The target is the chaperone modulatory protein CbpM from Skermanella.

Target sequence: MMALEQVLAAVGRVDRQDLTLWIERRWVRPHHEGGGYVFTELDVARVTLICEMRHDLAIDDEAMPVVLGLMDQLYGMRRRVRHLVDAVSAQPEEVRRAIAAELKRQAAED

Starting minibinder sequence: MFEKNKRLAQKLVRSMYLQFIEDANESDQPHKESWLEKAKELFEEASSILESLDGSNSIRDIIRVVKEFSDGHTQIMANNLFN

Computed backbone of the complex, before any changes:
Amino acid sequence: MMALEQVLAAVGRVDRQDLTLWIERRWVRPHHEGGGYVFTELDVARVTLICEMRHDLAIDDEAMPVVLGLMDQLYGMRRRVRHLVDAVSAQPEEVRRAIAAELKRQAAED
Amino acid sequence: MFEKNKRLAQKLVRSMYLQFIEDANESDQPHKESWLEKAKELFEEASSILESLDGSNSIRDIIRVVKEFSDGHTQIMANNLFN
Repeated sequence: MMALEQVLAAVGRVDRQDLTLWIERRWVRPHHEGGGYVFTELDVARVTLICEMRHDLAIDDEAMPVVLGLMDQLYGMRRRVRHLVDAVSAQPEEVRRAIAAELKRQAAED
Repeated sequence: MFEKNKRLAQKLVRSMYLQFIEDANESDQPHKESWLEKAKELFEEASSILESLDGSNSIRDIIRVVKEFSDGHTQIMANNLFN
């Protein structure tokens, strides 16, 4: 967990004005605790990725939310798949086997 | 240009890995530990391959690593449904 100042020092390619703006734009969404922001390891990785895309690929402020939005849609869909896998795992063995058999039948048609 | 794309791929792979394990840790099912282990293995493999690439390789080699890494997350989840 890092405070905003620690993120600025660790990433090195972002200044306070930009990071504050990215939070306001919700491009990165750290938790707000005790009057300050707390960045998880995932939050820092996201800041680093935004820096790389902006500086090295020249993705501008108009395109950035589109790219980040598509990434978030992918992550959201994977979370929903995980919820389905969890729900199936909670079923009795005979139900799980029936589902697996149907999925194998569908995969064979591909 | 190759080195910039390689660095981007390394950051992307790490970001995707961290997102996957954060989500997997929310599971209360027995497969959680297996998913965490397999995700770590995928990340380490992808990281190692990316690190080994240099200017003698093509950008397509970087794209392949990222695509296979991302597909690996889908495969982890799907394998629980088929087995």

All structures and effects on binding described here come from computer predictions, not from measurements.

## Trial 1: Trp35Glu

Trp35, in the binder's second helix, rests against the target's Arg82 and Val85. Replacing it with glutamate is predicted to diminish binding, so the starting design remains the running best.

Glu35 forms a salt bridge with Arg82, but the binder's Asp23 and Glu26 lose theirs to that same arginine, and the contact with Val85 disappears. The new acid probably competes for a charge that already has partners, while giving up a broad nonpolar surface.

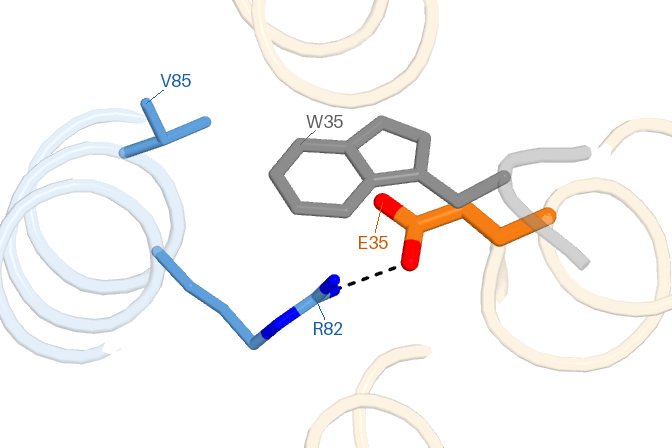
Trp35Glu beside target Arg82 and Val85, with the old side chain in gray, the new one in orange and target residues in blue. Only one of the repeated predictions is pictured each time, with dashes for its possible hydrogen bonds; only those that persist from model to model count as bonds in the text.

## Trial 2: Gln29Phe

Gln29 sits in the loop after the binder's first helix, touching target Asp86 and Ser89. With phenylalanine here, computed binding goes down sharply, and the edit is dropped.

The variant cannot be placed reliably on the target, so its contacts are unknown. A plausible explanation is that a bulky ring with no polar group is poorly matched to a carboxylate and a hydroxyl.

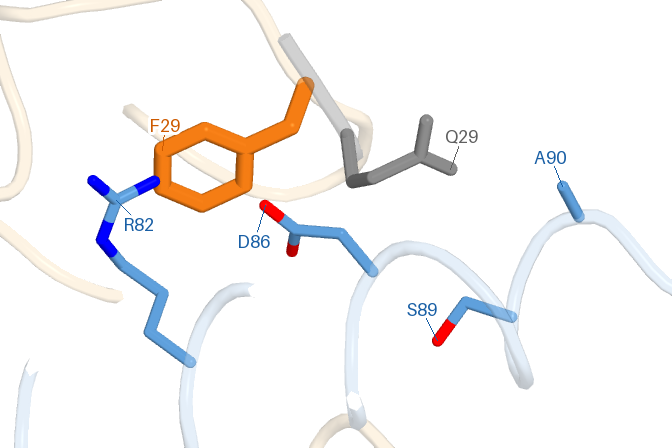
Gln29Phe with target Arg82, Asp86, Ser89 and Ala90.

## Trial 3: Gln19Met

In the binder's first helix, Gln19 lies against target Leu42 and Tyr75. Methionine offers similar length without the amide. Predicted affinity is lower, and glutamine stays.

No dependable structure emerges for this complex. The amide may matter in a way the original contacts do not reveal, since those neighbours alone would seem to suit a nonpolar side chain.

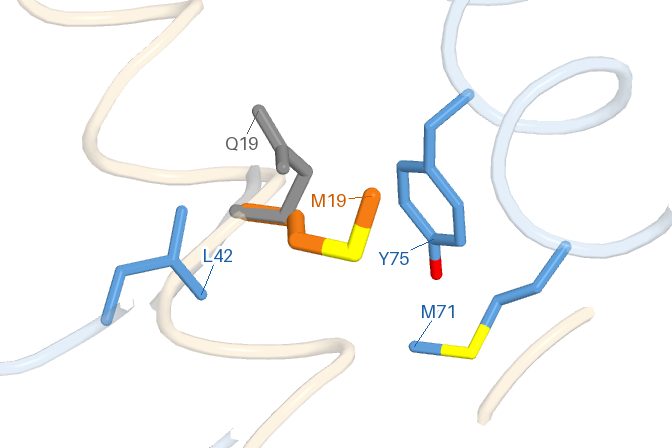
Gln19Met with target Leu42, Met71 and Tyr75.

## Trial 4: Asp23Trp

Asp23, late in the binder's first helix, touches target Arg79 and forms a salt bridge with target Arg82. Tryptophan in its place is predicted to be very harmful and is not kept.

The modelled arrangement is too uncertain to show new contacts. The likely trouble is that the edit removes a negative charge from a positive patch and crowds it with a large ring.

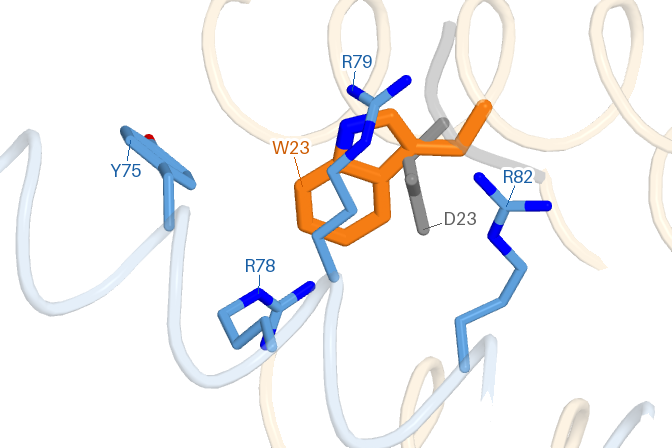
Asp23Trp among target Tyr75, Arg78, Arg79 and Arg82.

## Trial 5: Met77Asp

From the binder's third helix, Met77 leans on target Arg78 and Val81. Changing it to aspartate is predicted to diminish binding greatly, leaving the running best as it is.

The prediction yields no trustworthy binding geometry. An acid might look attractive near an arginine, but this position probably needs nonpolar contact, and burying a short, charged side chain beside valine would be costly.

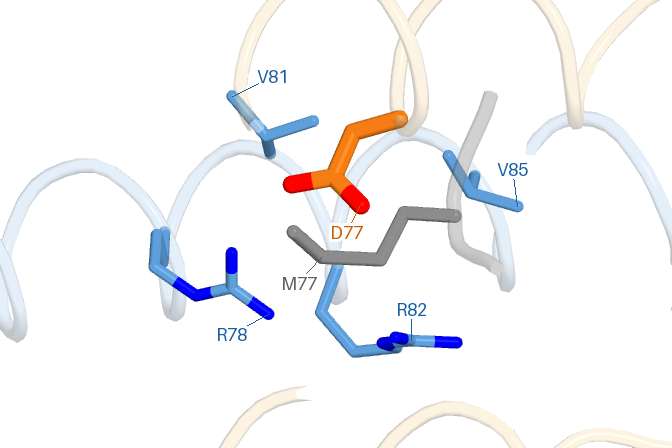
Met77Asp with target Arg78, Val81, Arg82 and Val85.

## Trial 6: His73Leu

His73, also in the binder's third helix, only grazes target Arg78. Leucine here is predicted to boost binding, and this variant becomes the running best.

Leu73 settles against Arg78, plausibly because a branched hydrocarbon fits well along the carbon stem of arginine. Elsewhere, binder Leu12 gains contact with target Met71, while binder Gln29 and Phe82 lose touch with target Ser89 and Ala107, respectively.

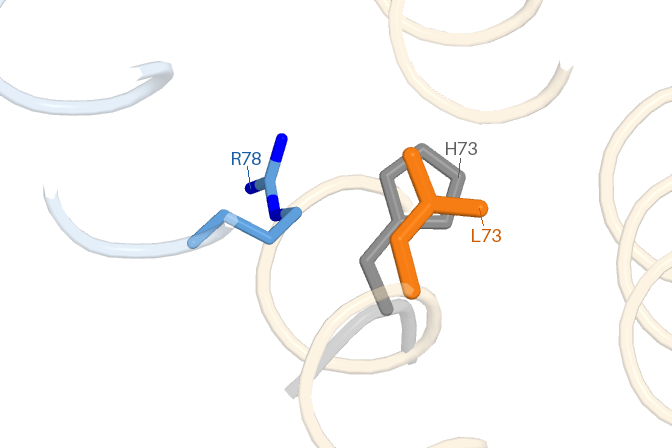
His73Leu next to target Arg78.

## Trial 7: Glu22Asp

Glu22, in the binder's first helix, has only marginal contact with target Leu42. Aspartate keeps the charge on a shorter side chain. Computed binding is essentially unchanged, so Glu22 is retained.

Asp22 sits more snugly against Leu42, but that contact apparently adds little, perhaps because an acid has scant nonpolar surface to offer a leucine.

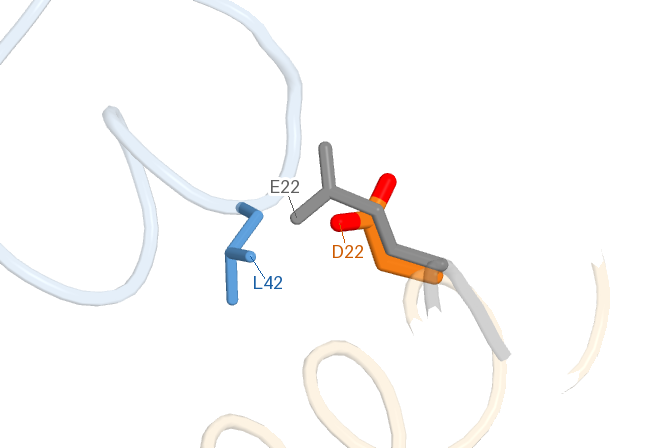
Glu22Asp next to target Leu42.

## Trial 8: Leu18Lys

Leu18 of the binder's first helix covers target Glu41 and Leu42. When it becomes lysine, predicted affinity is much lower, and the edit is discarded.

Lys18 makes a salt bridge with Glu41, but binder Arg14 loses its own bridge to that residue, and position 18 no longer covers Leu42. As in trial 1, the edit seems to sacrifice hydrophobic contact merely to exchange one ion pair for another.

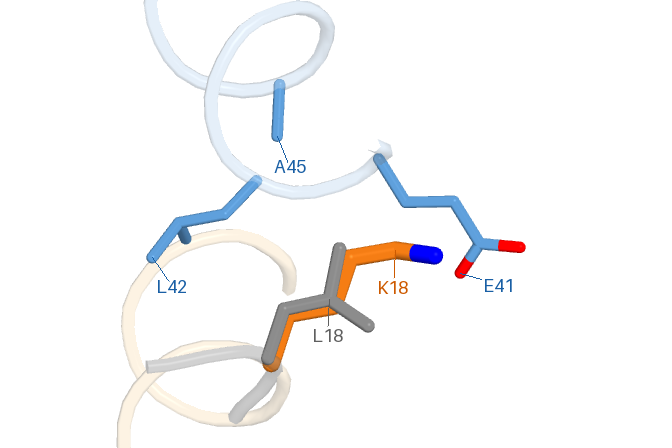
Leu18Lys with target Glu41, Leu42 and Ala45.

## Trial 9: Gln29Asn

In the running best, the binder's loop residue Gln29 touches target Asp86. Shortening it to asparagine is predicted to be helpful, and the edit joins His73Leu in the running best.

Asn29 hydrogen-bonds to target Asp86 and Ser89. Binder His31 gives up its contacts with target Val85 and Asp86, while binder Glu22, Ser27 and Thr74 gain contact with target Leu42, Arg82 and Val81, respectively. The shorter amide probably lines up better with its polar partners, a reading that also fits the poor result for phenylalanine.

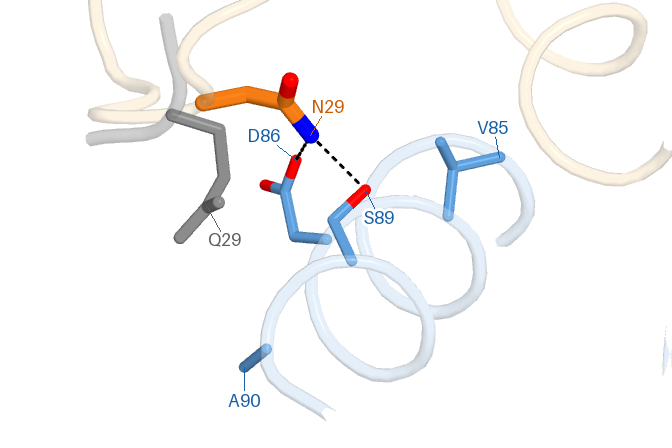
Gln29Asn with target Val85, Asp86, Ser89 and Ala90.

## Trial 10: Ser15Phe

Ser15, midway along the binder's first helix, is just within reach of target Leu42, Ala45, Arg46, Leu49 and Tyr75. Phenylalanine leaves predicted affinity about level, and the running best is unchanged.

The ring nestles among Leu42, Ala45, Arg46, Leu49 and Met71 of the target. However, binder Leu12 loses Met71, and target Tyr75 trades contact with binder Met16 for binder Asp23, which loses a backbone hydrogen bond to target Arg82. These gains and losses may cancel.

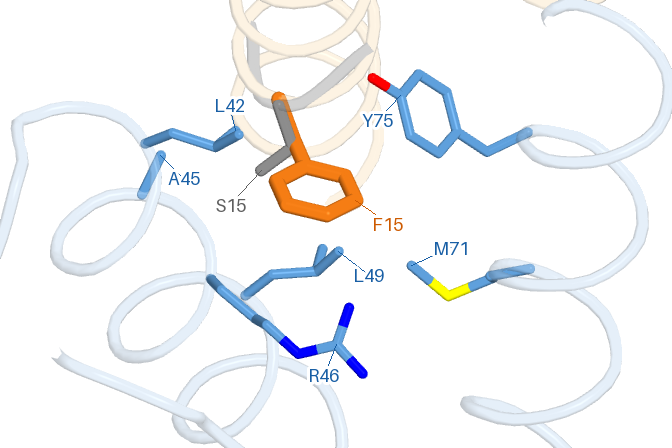
Ser15Phe among target Leu42, Ala45, Arg46, Leu49, Met71 and Tyr75.

## Trial 11: Asn5Val, Leu8Thr and Ser15Phe

Three residues of the binder's first helix change together. Asn5 skims target Leu57, Leu8 lies against target Glu52 and Leu57, and Ser15 lightly touches the patch around target Ala45. With valine, threonine and phenylalanine in their respective places, computed binding goes up substantially. All three edits enter the running best.

Val5 and Thr8 keep the contacts of the residues they replace. Phe15 fills the largely nonpolar patch as in trial 10, with the same shifts around it, and binder Lys11 now reaches target Leu49. Ser15Phe alone makes little difference and the other edits are not tested singly, so the credit belongs to the combination. The contacts do not explain the size of the gain.

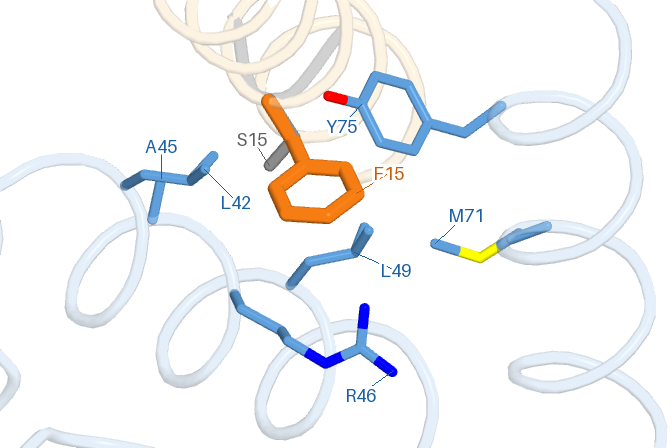
Ser15Phe, one of this trial's edits, with target Leu42, Ala45, Arg46, Leu49, Met71 and Tyr75.

## Trial 12: Glu22Asp

Binder Glu22 now rests against target Leu42. In this setting, the change to aspartate is predicted to be harmless but brings no advantage, and it is not carried forward.

Asp22 preserves the Leu42 contact. Together with trial 7, this suggests that the length of the acid matters little here.

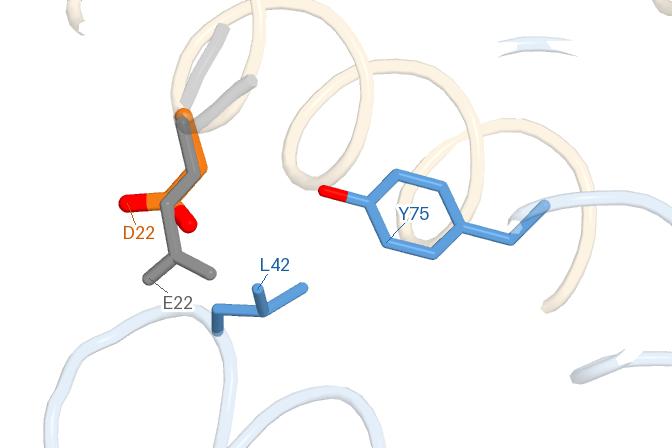
Glu22Asp with target Leu42 and Tyr75.

## Trial 13: Met77Leu

Binder Met77 lies along target Arg78 and Arg82 in the running best. Computed binding holds steady when leucine takes its place, so methionine remains.

Leu77 touches the same arginines. Set beside the large predicted loss with aspartate, this implies that the position needs nonpolar bulk more than methionine's particular shape.

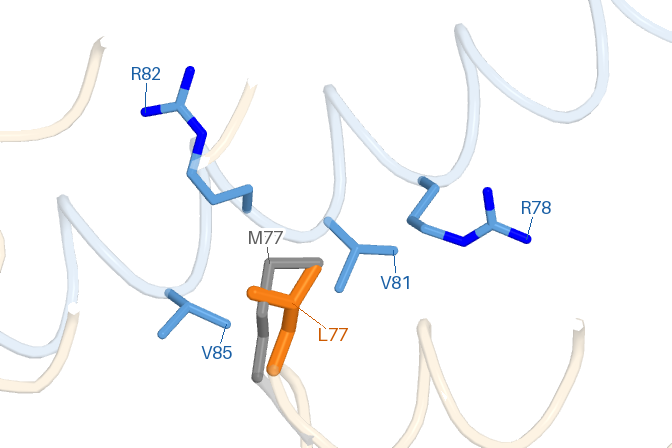
Met77Leu with target Arg78, Val81, Arg82 and Val85.

## Trial 14: Phe15Tyr, Glu22Asp and Met77Leu

Binder Phe15 sits among target Leu42, Ala45, Arg46, Leu49 and Met71, while binder Glu22 meets Leu42 and binder Met77 meets target Arg78 and Arg82. Changing them to tyrosine, aspartate and leucine is predicted to be neutral overall, and none is adopted.

Each new residue keeps its predecessor's partners. Tyr15 adds a hydrogen bond to Arg46, and binder Asp23 fits less closely against Arg82. These conservative edits appear to preserve the chemistry that matters.

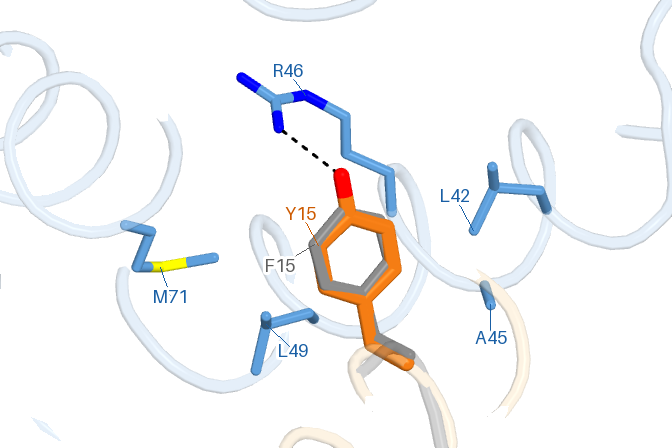
Phe15Tyr, one of this trial's edits, with target Leu42, Ala45, Arg46, Leu49 and Met71.

## Trial 15: Phe15Tyr

Here the only change is a hydroxyl added to binder Phe15, whose ring occupies the patch around target Ala45 and Arg46. Predicted affinity is about the same, and phenylalanine stays.

Tyr15 again keeps the ring's contacts and hydrogen-bonds to Arg46, while binder Lys11 loses contact with target Leu49. The new bond may only repay the cost of taking the hydroxyl out of water.

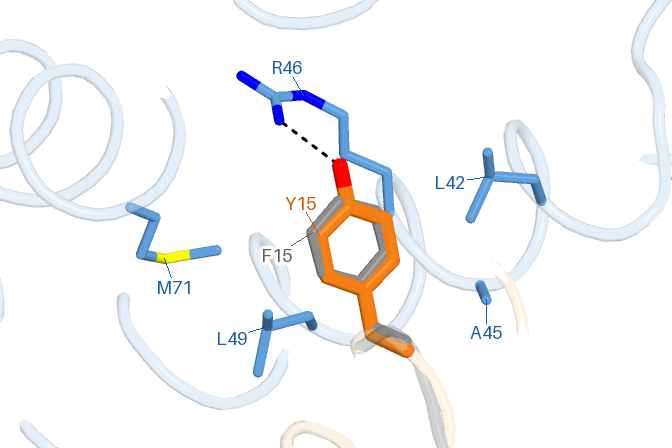
Phe15Tyr among target Leu42, Ala45, Arg46, Leu49 and Met71.

## Trial 16: Glu3Met

Glu3, at the start of the binder's first helix, has no lasting contact with the target. Methionine makes no appreciable difference to computed binding and is not retained.

Met3 finds no steady partner either, so the position probably lies outside the interface.

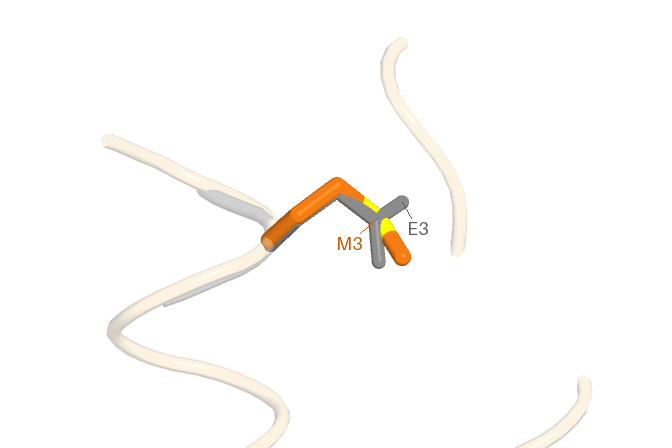
Glu3Met, with no target residue near enough to be drawn.

## Trial 17: Leu12Glu

Leu12, in the binder's first helix, presses against target Leu49. Substituting glutamate is predicted to be harmless, though of no benefit, and the running best keeps leucine.

Glu12 only brushes Leu49. That contact may be dispensable because binder Lys11 and Phe15 also cover this target residue.

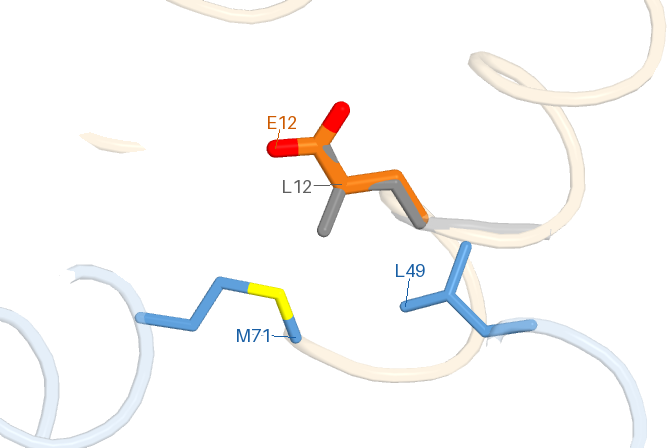
Leu12Glu with target Leu49 and Met71.

## The resulting design

The overall best is the variant from trial 11, whose predicted affinity is much higher than that of the start and whose interface is modelled with confidence. It carries Asn5Val, Leu8Thr, Ser15Phe, Gln29Asn and His73Leu.

Final sequence: MFEKVKRTAQKLVRFMYLQFIEDANESDNPHKESWLEKAKELFEEASSILESLDGSNSIRDIIRVVKEFSDGLTQIMANNLFN

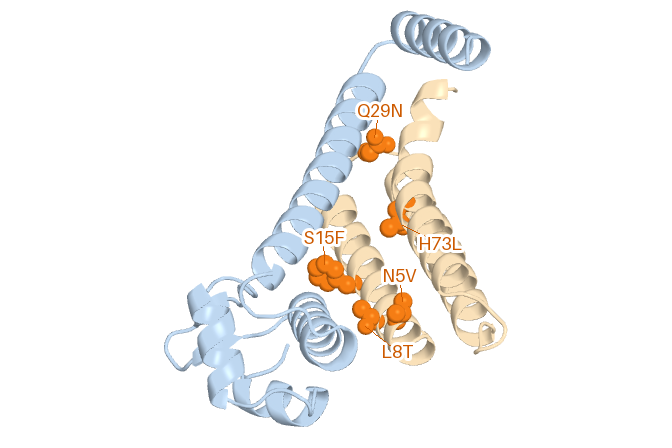
The whole final complex, with the target in pale blue, the binder in pale orange and side chains that differ from the start as orange spheres.

## What CbpM wants from a binder

Along the binder's first helix, the predictions favor leucine at 18 against target Glu41 and Leu42, and glutamine over methionine at 19 beside target Tyr75. They favor an aromatic ring at 15, facing target Ala45, Leu49 and Met71, when it comes with binder Val5 and Thr8. Phenylalanine and tyrosine serve about equally.

Around the target's Arg78, Arg79 and Arg82, the predictions favor both charge pairing and nonpolar cover. Binder Asp23 and Glu26 supply the salt bridges, while Trp35, Leu73 and methionine or leucine at 77 lie against the arginines. In the binder's loop, the preferred residue at 29 is asparagine, a short amide that can hydrogen-bond to target Asp86 and Ser89.

Binder positions 3, 12 and 22 tolerate the edits tried. The predictions argue against large rings at 23 or 29, and against replacing the hydrophobic residues at 18, 35 or 77 with charged ones, even when the target offers an opposite charge nearby.